The target is Regulator, a protein from Sphingomonas sp. AX6.

Target sequence: MDFNEDMLMSAQAAPNSNQRIPISLVDDDMIVRRKLQLLLHASDYDVRAYAHPDMLLADPASQISACLVSDLNMPAMDGFALLRRLRSGGWSGPAILITSSTDHDLAARAADEGFHAVLKKPLADRVVLAVVRDALAAR

Starting binder, 72 residues: MKVRIIIDNKNPKLRRKLRRKAEKYVRKLKKRLKKSKRDVRSITLYVTPDLDAYLWLYQRGGKRLLIYFSFQ

In silico complex, binder last:
């Protein structure tokens, strides 16, 4: 048994609802965004994908999102600022940061902002799915 | 601050090299974390056979942050 898979896959993920769990996804890279949207949709999530953080903030559907999956480096508003805006608006779900960043302070910054996880690109599908499941279990 | 480093690799020469690299990484990380508003109480770094890293930061109050990256 793979150590990391056992740790990530141990969370209970058995909702008794007929509704798909809503997930907000934001990434300005079209290829990454489409891949992640397809991956999460195939895993039976209700995924709303946004190319820009302001589109997410303007959409009332984001208020009911169970989990945010956000890129860090986006034009005009980075993933840290996006989460602060969502928190100030009352959203309390877990947030996952996806990034190509080489910032040496990334761990301290993510801890300060209260992210559940930081996934550095490139991303294996299994890791994305496991971390989303873990974040939803921690709700 | 408590530190645990796990190198999951069967090659003894590579495992020693990776441990030295991991120890250097954690030393630098600890310096960065003192800037943090969150009180990080322990660190676990797990390096997989595929040279991926799972880094868990355990904060006061039971909060946990996972950082996943390529360990190159």

Every structure described here is a computer model, and every verdict on binding was read from those modelled complexes and how favorable their interfaces looked; nothing was measured at the bench.

The first mutant carried L65→F, set against the starting design, which was the first running best. This edit in the binder was predicted to produce much looser binding. L65 lies on strand 4, where it nestled against the target's A110, A111, F115 and A117, a greasy patch built mostly from small side chains. With F65 the model no longer settled on one way of docking, so there are no new contacts to compare. A likely reason is size: a phenylalanine ring is bulkier than leucine and may not fit. The running best was unchanged.

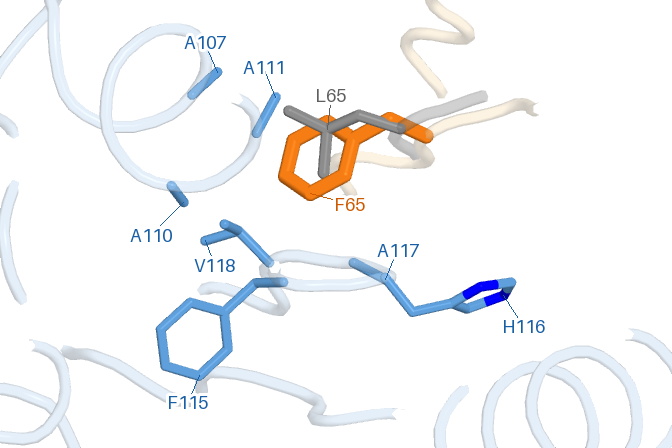
Close-up of L65→F, old side chain gray and new one orange, with the target's A107, A110, A111, F115, H116, A117 and V118 in blue. Dashes in these pictures mark polar contacts in a single prediction; the description keeps to bonds found in a majority of the models.

Next came F69→L, also on strand 4. Taken alone, this variant was predicted to bind the target far less tightly than the running best. F69 had laid its ring against the target's K120. With L69 the docking again became uncertain, and no replacement contact can be named. Leucine is greasy too, but it lacks the flat aromatic face that can sit well against a lysine, which may be what was missed. The edit was dropped.

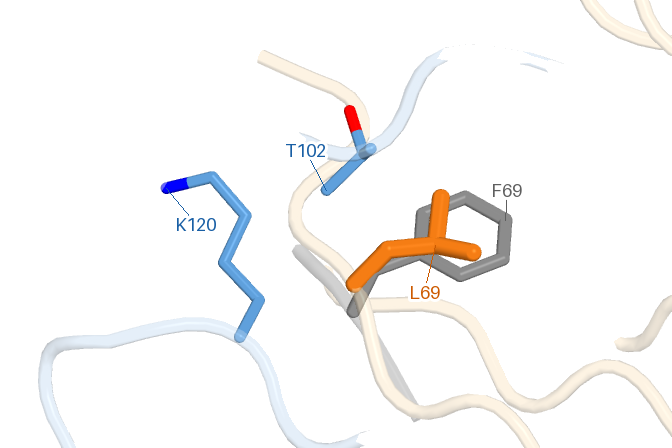
Close-up of F69→L, with the target's T102 and K120.

The third mutant tested L66→Q. Applied to the running best, the edit strongly disfavored binding in the prediction. L66 sits mid-strand: its backbone hydrogen-bonded to the backbones of the target's H116 and V118, while its side chain rested on A117. The Q66 model gave no dependable docking. Any residue here can in principle offer the same backbone, so the suspect is the side chain, where a polar amide replaced a greasy group beside an alanine. L66 stayed.

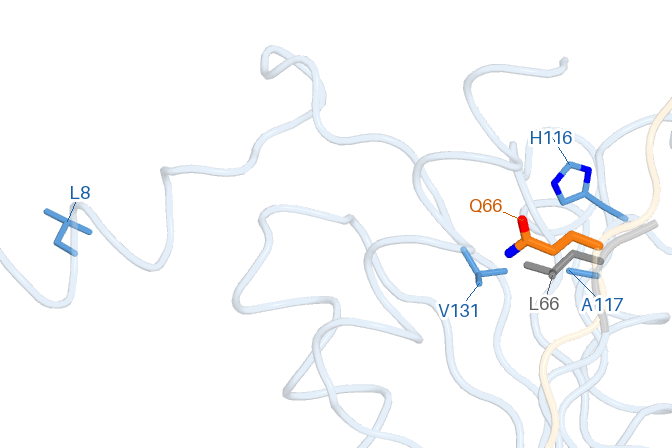
Close-up of L66→Q, with the target's L8, H116, A117 and V131.

It was T44→K, on strand 2, that was evaluated next, and the resulting binder was predicted to be a tighter binder of the target than the running best. T44 had made no lasting contact with the target, and K44 only grazed F3. So slight a touch hardly explains the gain. One possibility is charge: the target's start is rich in acids, including D2 and E5, and a lysine nearby could be drawn to them without a fixed contact. T44→K was carried forward into the running best.

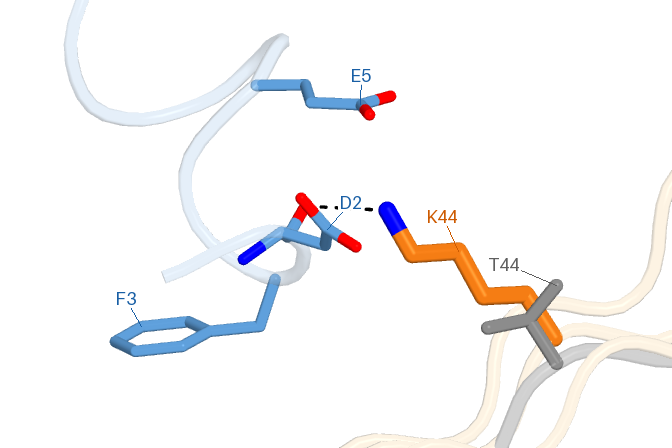
Close-up of T44→K, with the target's D2, F3 and E5.

F69→I was then tried on that new running best. The edit was predicted to produce much looser binding. I69 left K120 and rested on T102 instead. The binder's Y25 picked up contacts with T102, D103 and H104, but R32 lost its contact with H104, R38 its backbone hydrogen bond to D112, and L66 its contact with A117. The binder seems to have shifted, trading established contacts for new ones. Isoleucine, like leucine, has no ring to offer K120, a plausible root of the trouble. F69 was kept.

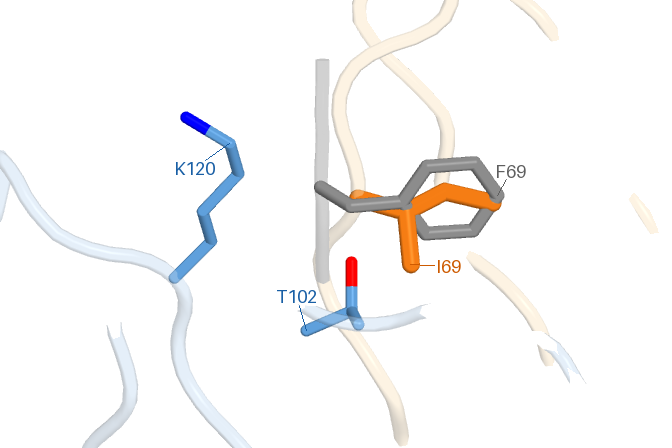
Close-up of F69→I, with the target's T102 and K120.

The following mutant carried L33→Y, on helix 1. Taken alone, this variant was predicted to bind the target far less tightly than the running best. L33 had sat snugly on the target's A108; Y33 made only faint contact with A107 and A108. The side chain of R32 gained a hydrogen bond to the backbone of H104, yet K37 and R38 both lost their backbone hydrogen bonds to D112. Tyrosine is large, and probably too large to sit closely against these small alanines. The running best kept L33.

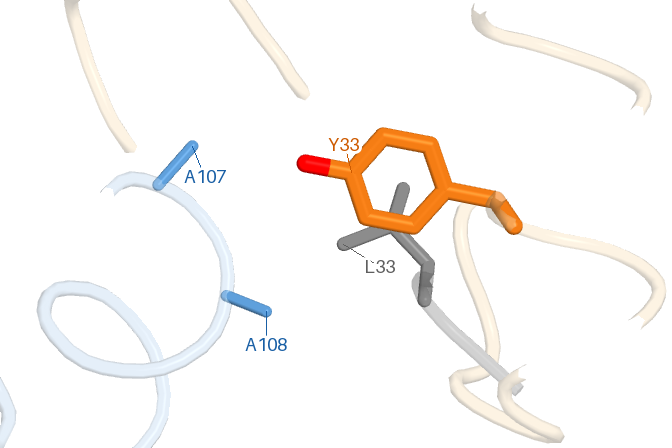
Close-up of L33→Y, with the target's A107 and A108.

R38→L changed the loop that follows helix 1. Applied to the running best, it strongly disfavored binding in the prediction. L38 still touched the target's A111 and D112, as R38 had, but its backbone hydrogen bond to D112 was gone. So were the hydrogen bonds to D112 from S36 and K37. New contacts from Y25, K28 and L29 to H104 did not make up for this. Leucine also removes a positive charge beside an acidic residue, which may have helped to loosen the loop. R38 remained.

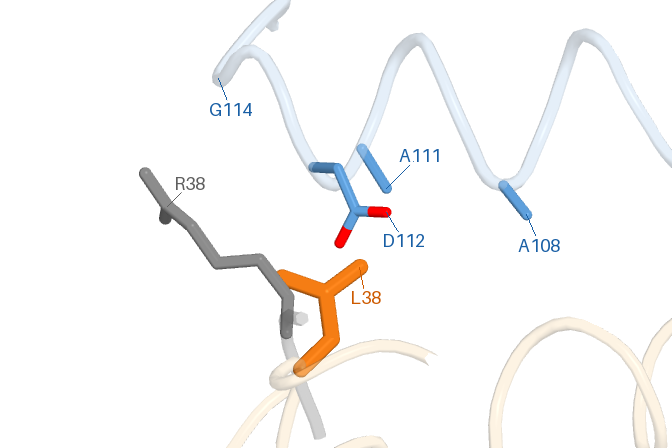
Close-up of R38→L, with the target's A108, A111, D112 and G114.

Position 65 came up again with L65→T, and the resulting binder was predicted to be a looser binder of the target than the running best. T65 kept A111 and its side chain hydrogen-bonded to the backbone of F115, but contact with A110 and A117 was lost. Elsewhere, R38 came away from A111 and Y68 from L123, while Y25, K28 and L29 gained H104. Threonine is smaller and more polar than leucine, so it probably fills this greasy patch less well. L65 stayed in place.

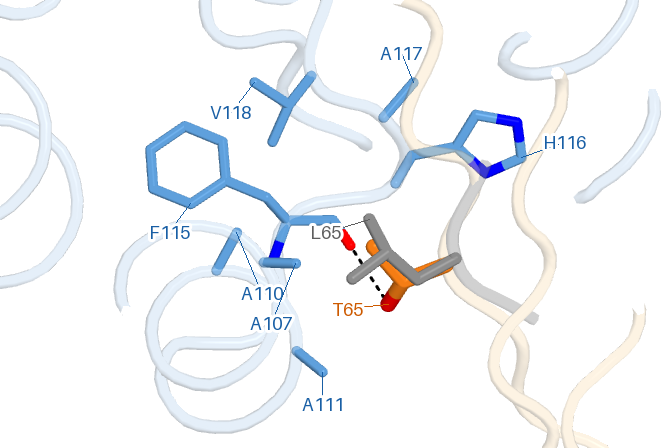
Close-up of L65→T, with the target's A107, A110, A111, F115, H116, A117 and V118.

L33→V was a gentler change on helix 1. In the binder, this edit was predicted to produce binding equivalent to that of the running best. V33 touched A108 only lightly where L33 had rested on it firmly. Valine is a little smaller but just as greasy, which may be why so little was lost. With no gain to justify a switch, the running best kept L33.

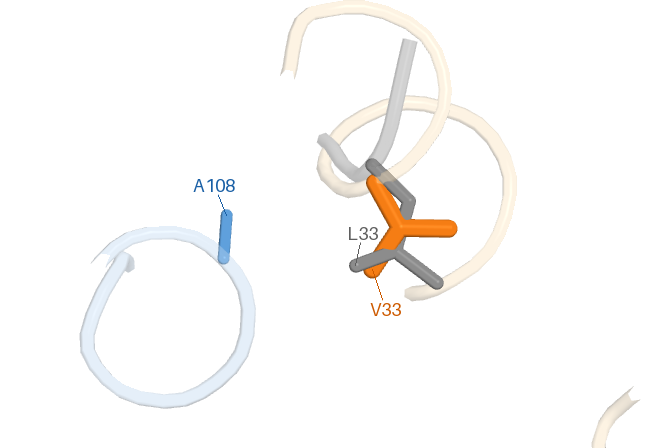
Close-up of L33→V, with the target's A108.

The next mutant carried D52→E, on strand 3. Taken alone, this variant was predicted to bind the target more tightly than the running best. D52 had no lasting contact with the target, whereas E52 formed a salt bridge with R126. Both residues are acids, but glutamate is longer, which probably let it reach. Whether the salt bridge itself accounts for the gain cannot be told from this mutant alone. D52→E joined T44→K in the running best.

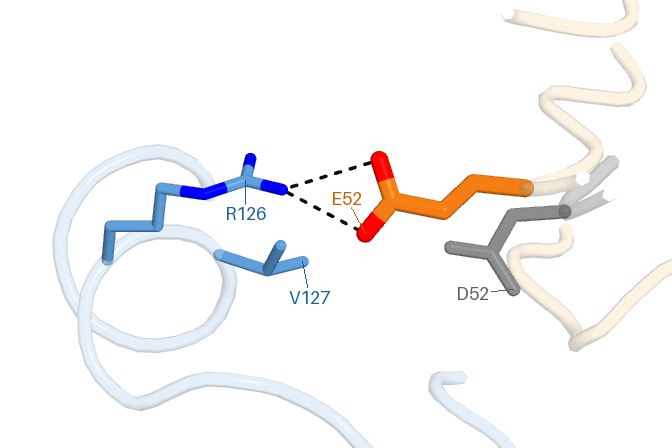
Close-up of D52→E, with the target's R126 and V127.

L65→F was then repeated on this improved background. Applied to the running best, it strongly disfavored binding in the prediction. This time the docking was clear: F65 touched everything L65 had, plus H116 and V118. The one loss elsewhere was R38's backbone hydrogen bond to D112. More contacts did not mean better predicted binding, which fits the idea that the larger ring is crowded here. L65 was retained.

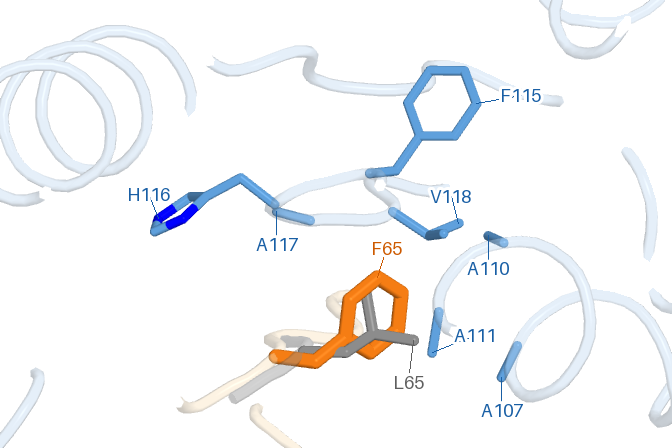
Close-up of L65→F on the later background, with the target's A107, A110, A111, F115, H116, A117 and V118.

It was Y54→F, on strand 3, that was evaluated next, and the resulting binder was predicted to be a looser binder of the target than the running best. Y54 had rested on the target's F3; F54 turned up against L8 and V127 instead. The edit removes only a hydroxyl, and the contacts do not show why that should matter. Y54 stayed.

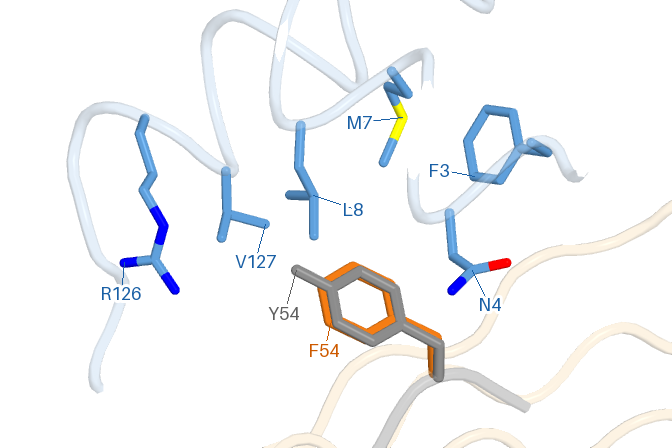
Close-up of Y54→F, with the target's F3, N4, M7, L8, R126 and V127.

R32→N, on helix 1, came next. The edit was predicted to produce binding equivalent to that of the running best. R32 touched H104, hydrogen-bonded to its backbone through the side chain, and formed a salt bridge with D105. N32 kept both links to H104 but, being uncharged, lost the salt bridge. That bridge therefore seems to add little in the model. The running best kept R32.

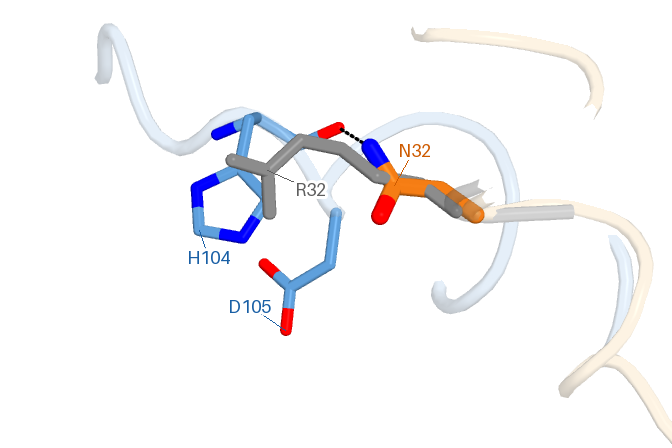
Close-up of R32→N, with the target's H104 and D105.

In the loop, K37→G was tried. Taken alone, this variant was predicted to bind the target far less tightly than the running best. K37 had both touched D112 and hydrogen-bonded to it through its backbone; G37 did neither. S36 and R38 lost hydrogen bonds to D112 as well, though R38 gained a salt bridge with it. Glycine has no side chain and is unusually flexible, so the loop may no longer have held its shape. K37 was kept.

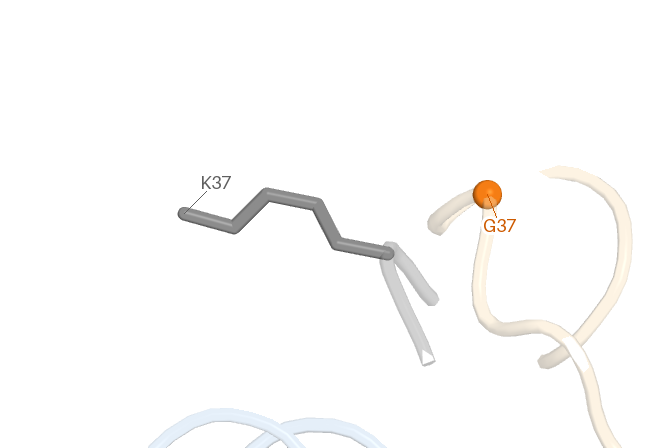
Close-up of K37→G, with the old binder laid onto the new pose and no target residue near enough to be drawn.

L65→V returned to strand 4. Applied to the running best, it disfavored binding in the prediction. V65 kept only A111 of the four residues that L65 had touched, and K37 lost its contact with D112. Valine is greasy but shorter, so it probably leaves part of the patch unfilled. L65 held its place.

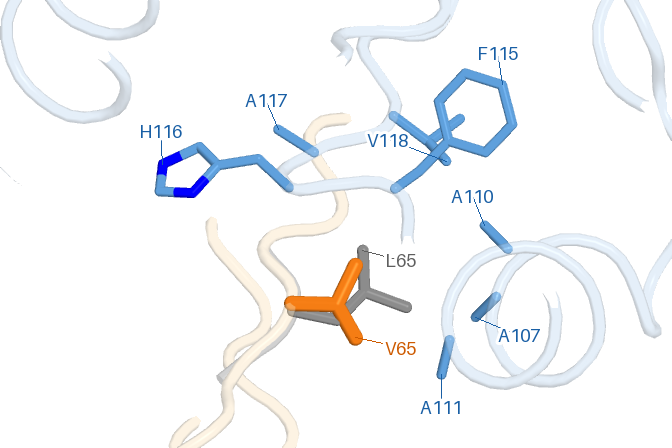
Close-up of L65→V, with the target's A107, A110, A111, F115, H116, A117 and V118.

It was I67→K, also on strand 4, that was evaluated next, and the resulting binder was predicted to be a far looser binder of the target than the running best. I67 had sat against the target's A107 and V118. With K67 the model lost any clear docking. A charged side chain is costly to bury among greasy neighbors, the likeliest explanation. I67 remained.

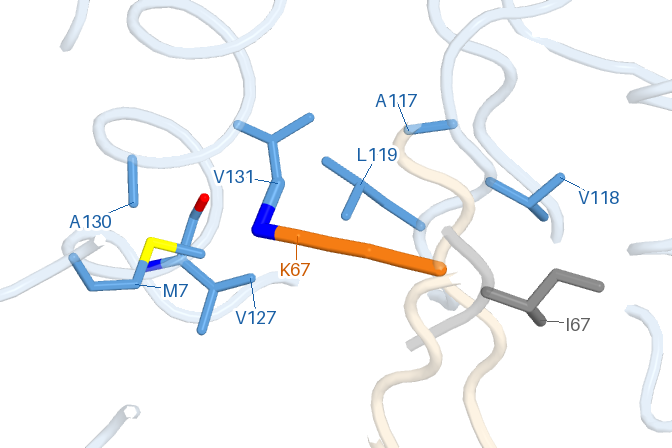
Close-up of I67→K, with the target's M7, A117, V118, L119, V127, A130 and V131.

E52→K reversed the charge at a position edited earlier. It was predicted to produce binding equivalent to that of the running best. K52 lost the salt bridge with R126, as expected when two positive charges meet, and made no lasting contact in its place. The salt bridge therefore does not look decisive, and the earlier gain from D52→E is still not fully explained. E52 was kept.

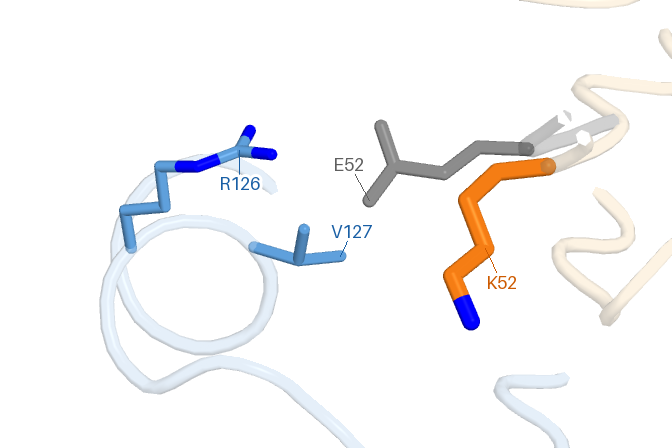
Close-up of E52→K, with the target's R126 and V127.

The last mutant carried F69→M. Taken alone, this variant was predicted to bind the target less tightly than the running best. M69 held on to K120 and added T102. Y25 gained T102 and D103, and K28 gained H104, but R32 lost its contact with H104. Methionine is long and greasy but not aromatic, so contact with K120 may not be enough without a ring. F69 stayed.

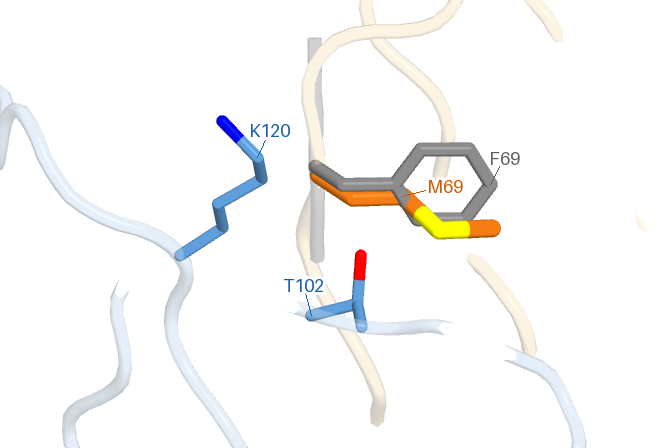
Close-up of F69→M, with the target's T102 and K120.

The overall best is therefore the starting design with T44→K and D52→E, predicted to bind far more tightly than the start.

Final binder: MKVRIIIDNKNPKLRRKLRRKAEKYVRKLKKRLKKSKRDVRSIKLYVTPDLEAYLWLYQRGGKRLLIYFSFQ

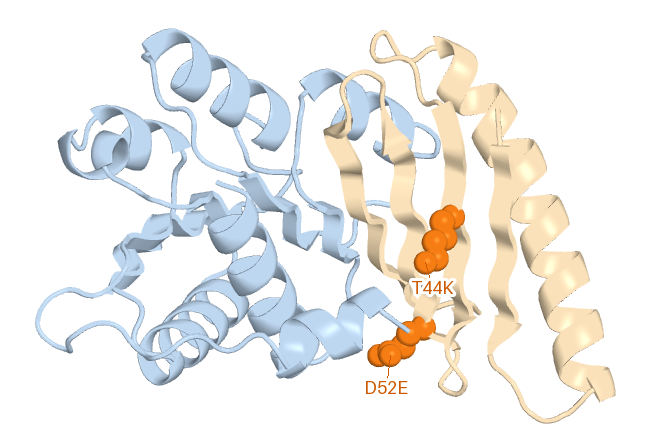
The whole final complex, target pale blue and binder pale orange, with the edited side chains K44 and E52 as orange spheres.

What the predictions favor is a binder whose strand 4 carries the core of the interface. Position 65 wants leucine: phenylalanine, threonine and valine all fared worse against the alanine-rich patch around A111. Position 69 wants an aromatic ring by K120, since leucine, isoleucine and methionine all fell short. Positions 66 and 67 look best left greasy, though only one polar or charged replacement was tried at each. On helix 1, position 33 accepts leucine or valine beside A108 but not bulky tyrosine, and position 32 tolerates losing its charge. The loop at 37 and 38 should keep its lysine and arginine, whose neighborhood holds D112. Tyrosine is preferred at 54, for reasons that remain unclear. At the edges, lysine at 44 and glutamate at 52 helped, but lysine did as well as glutamate at 52, so the salt bridge with R126 is no firm requirement. Above all, avoid extra bulk against the target's alanines, charge in the greasy core, and anything that disturbs the loop at D112.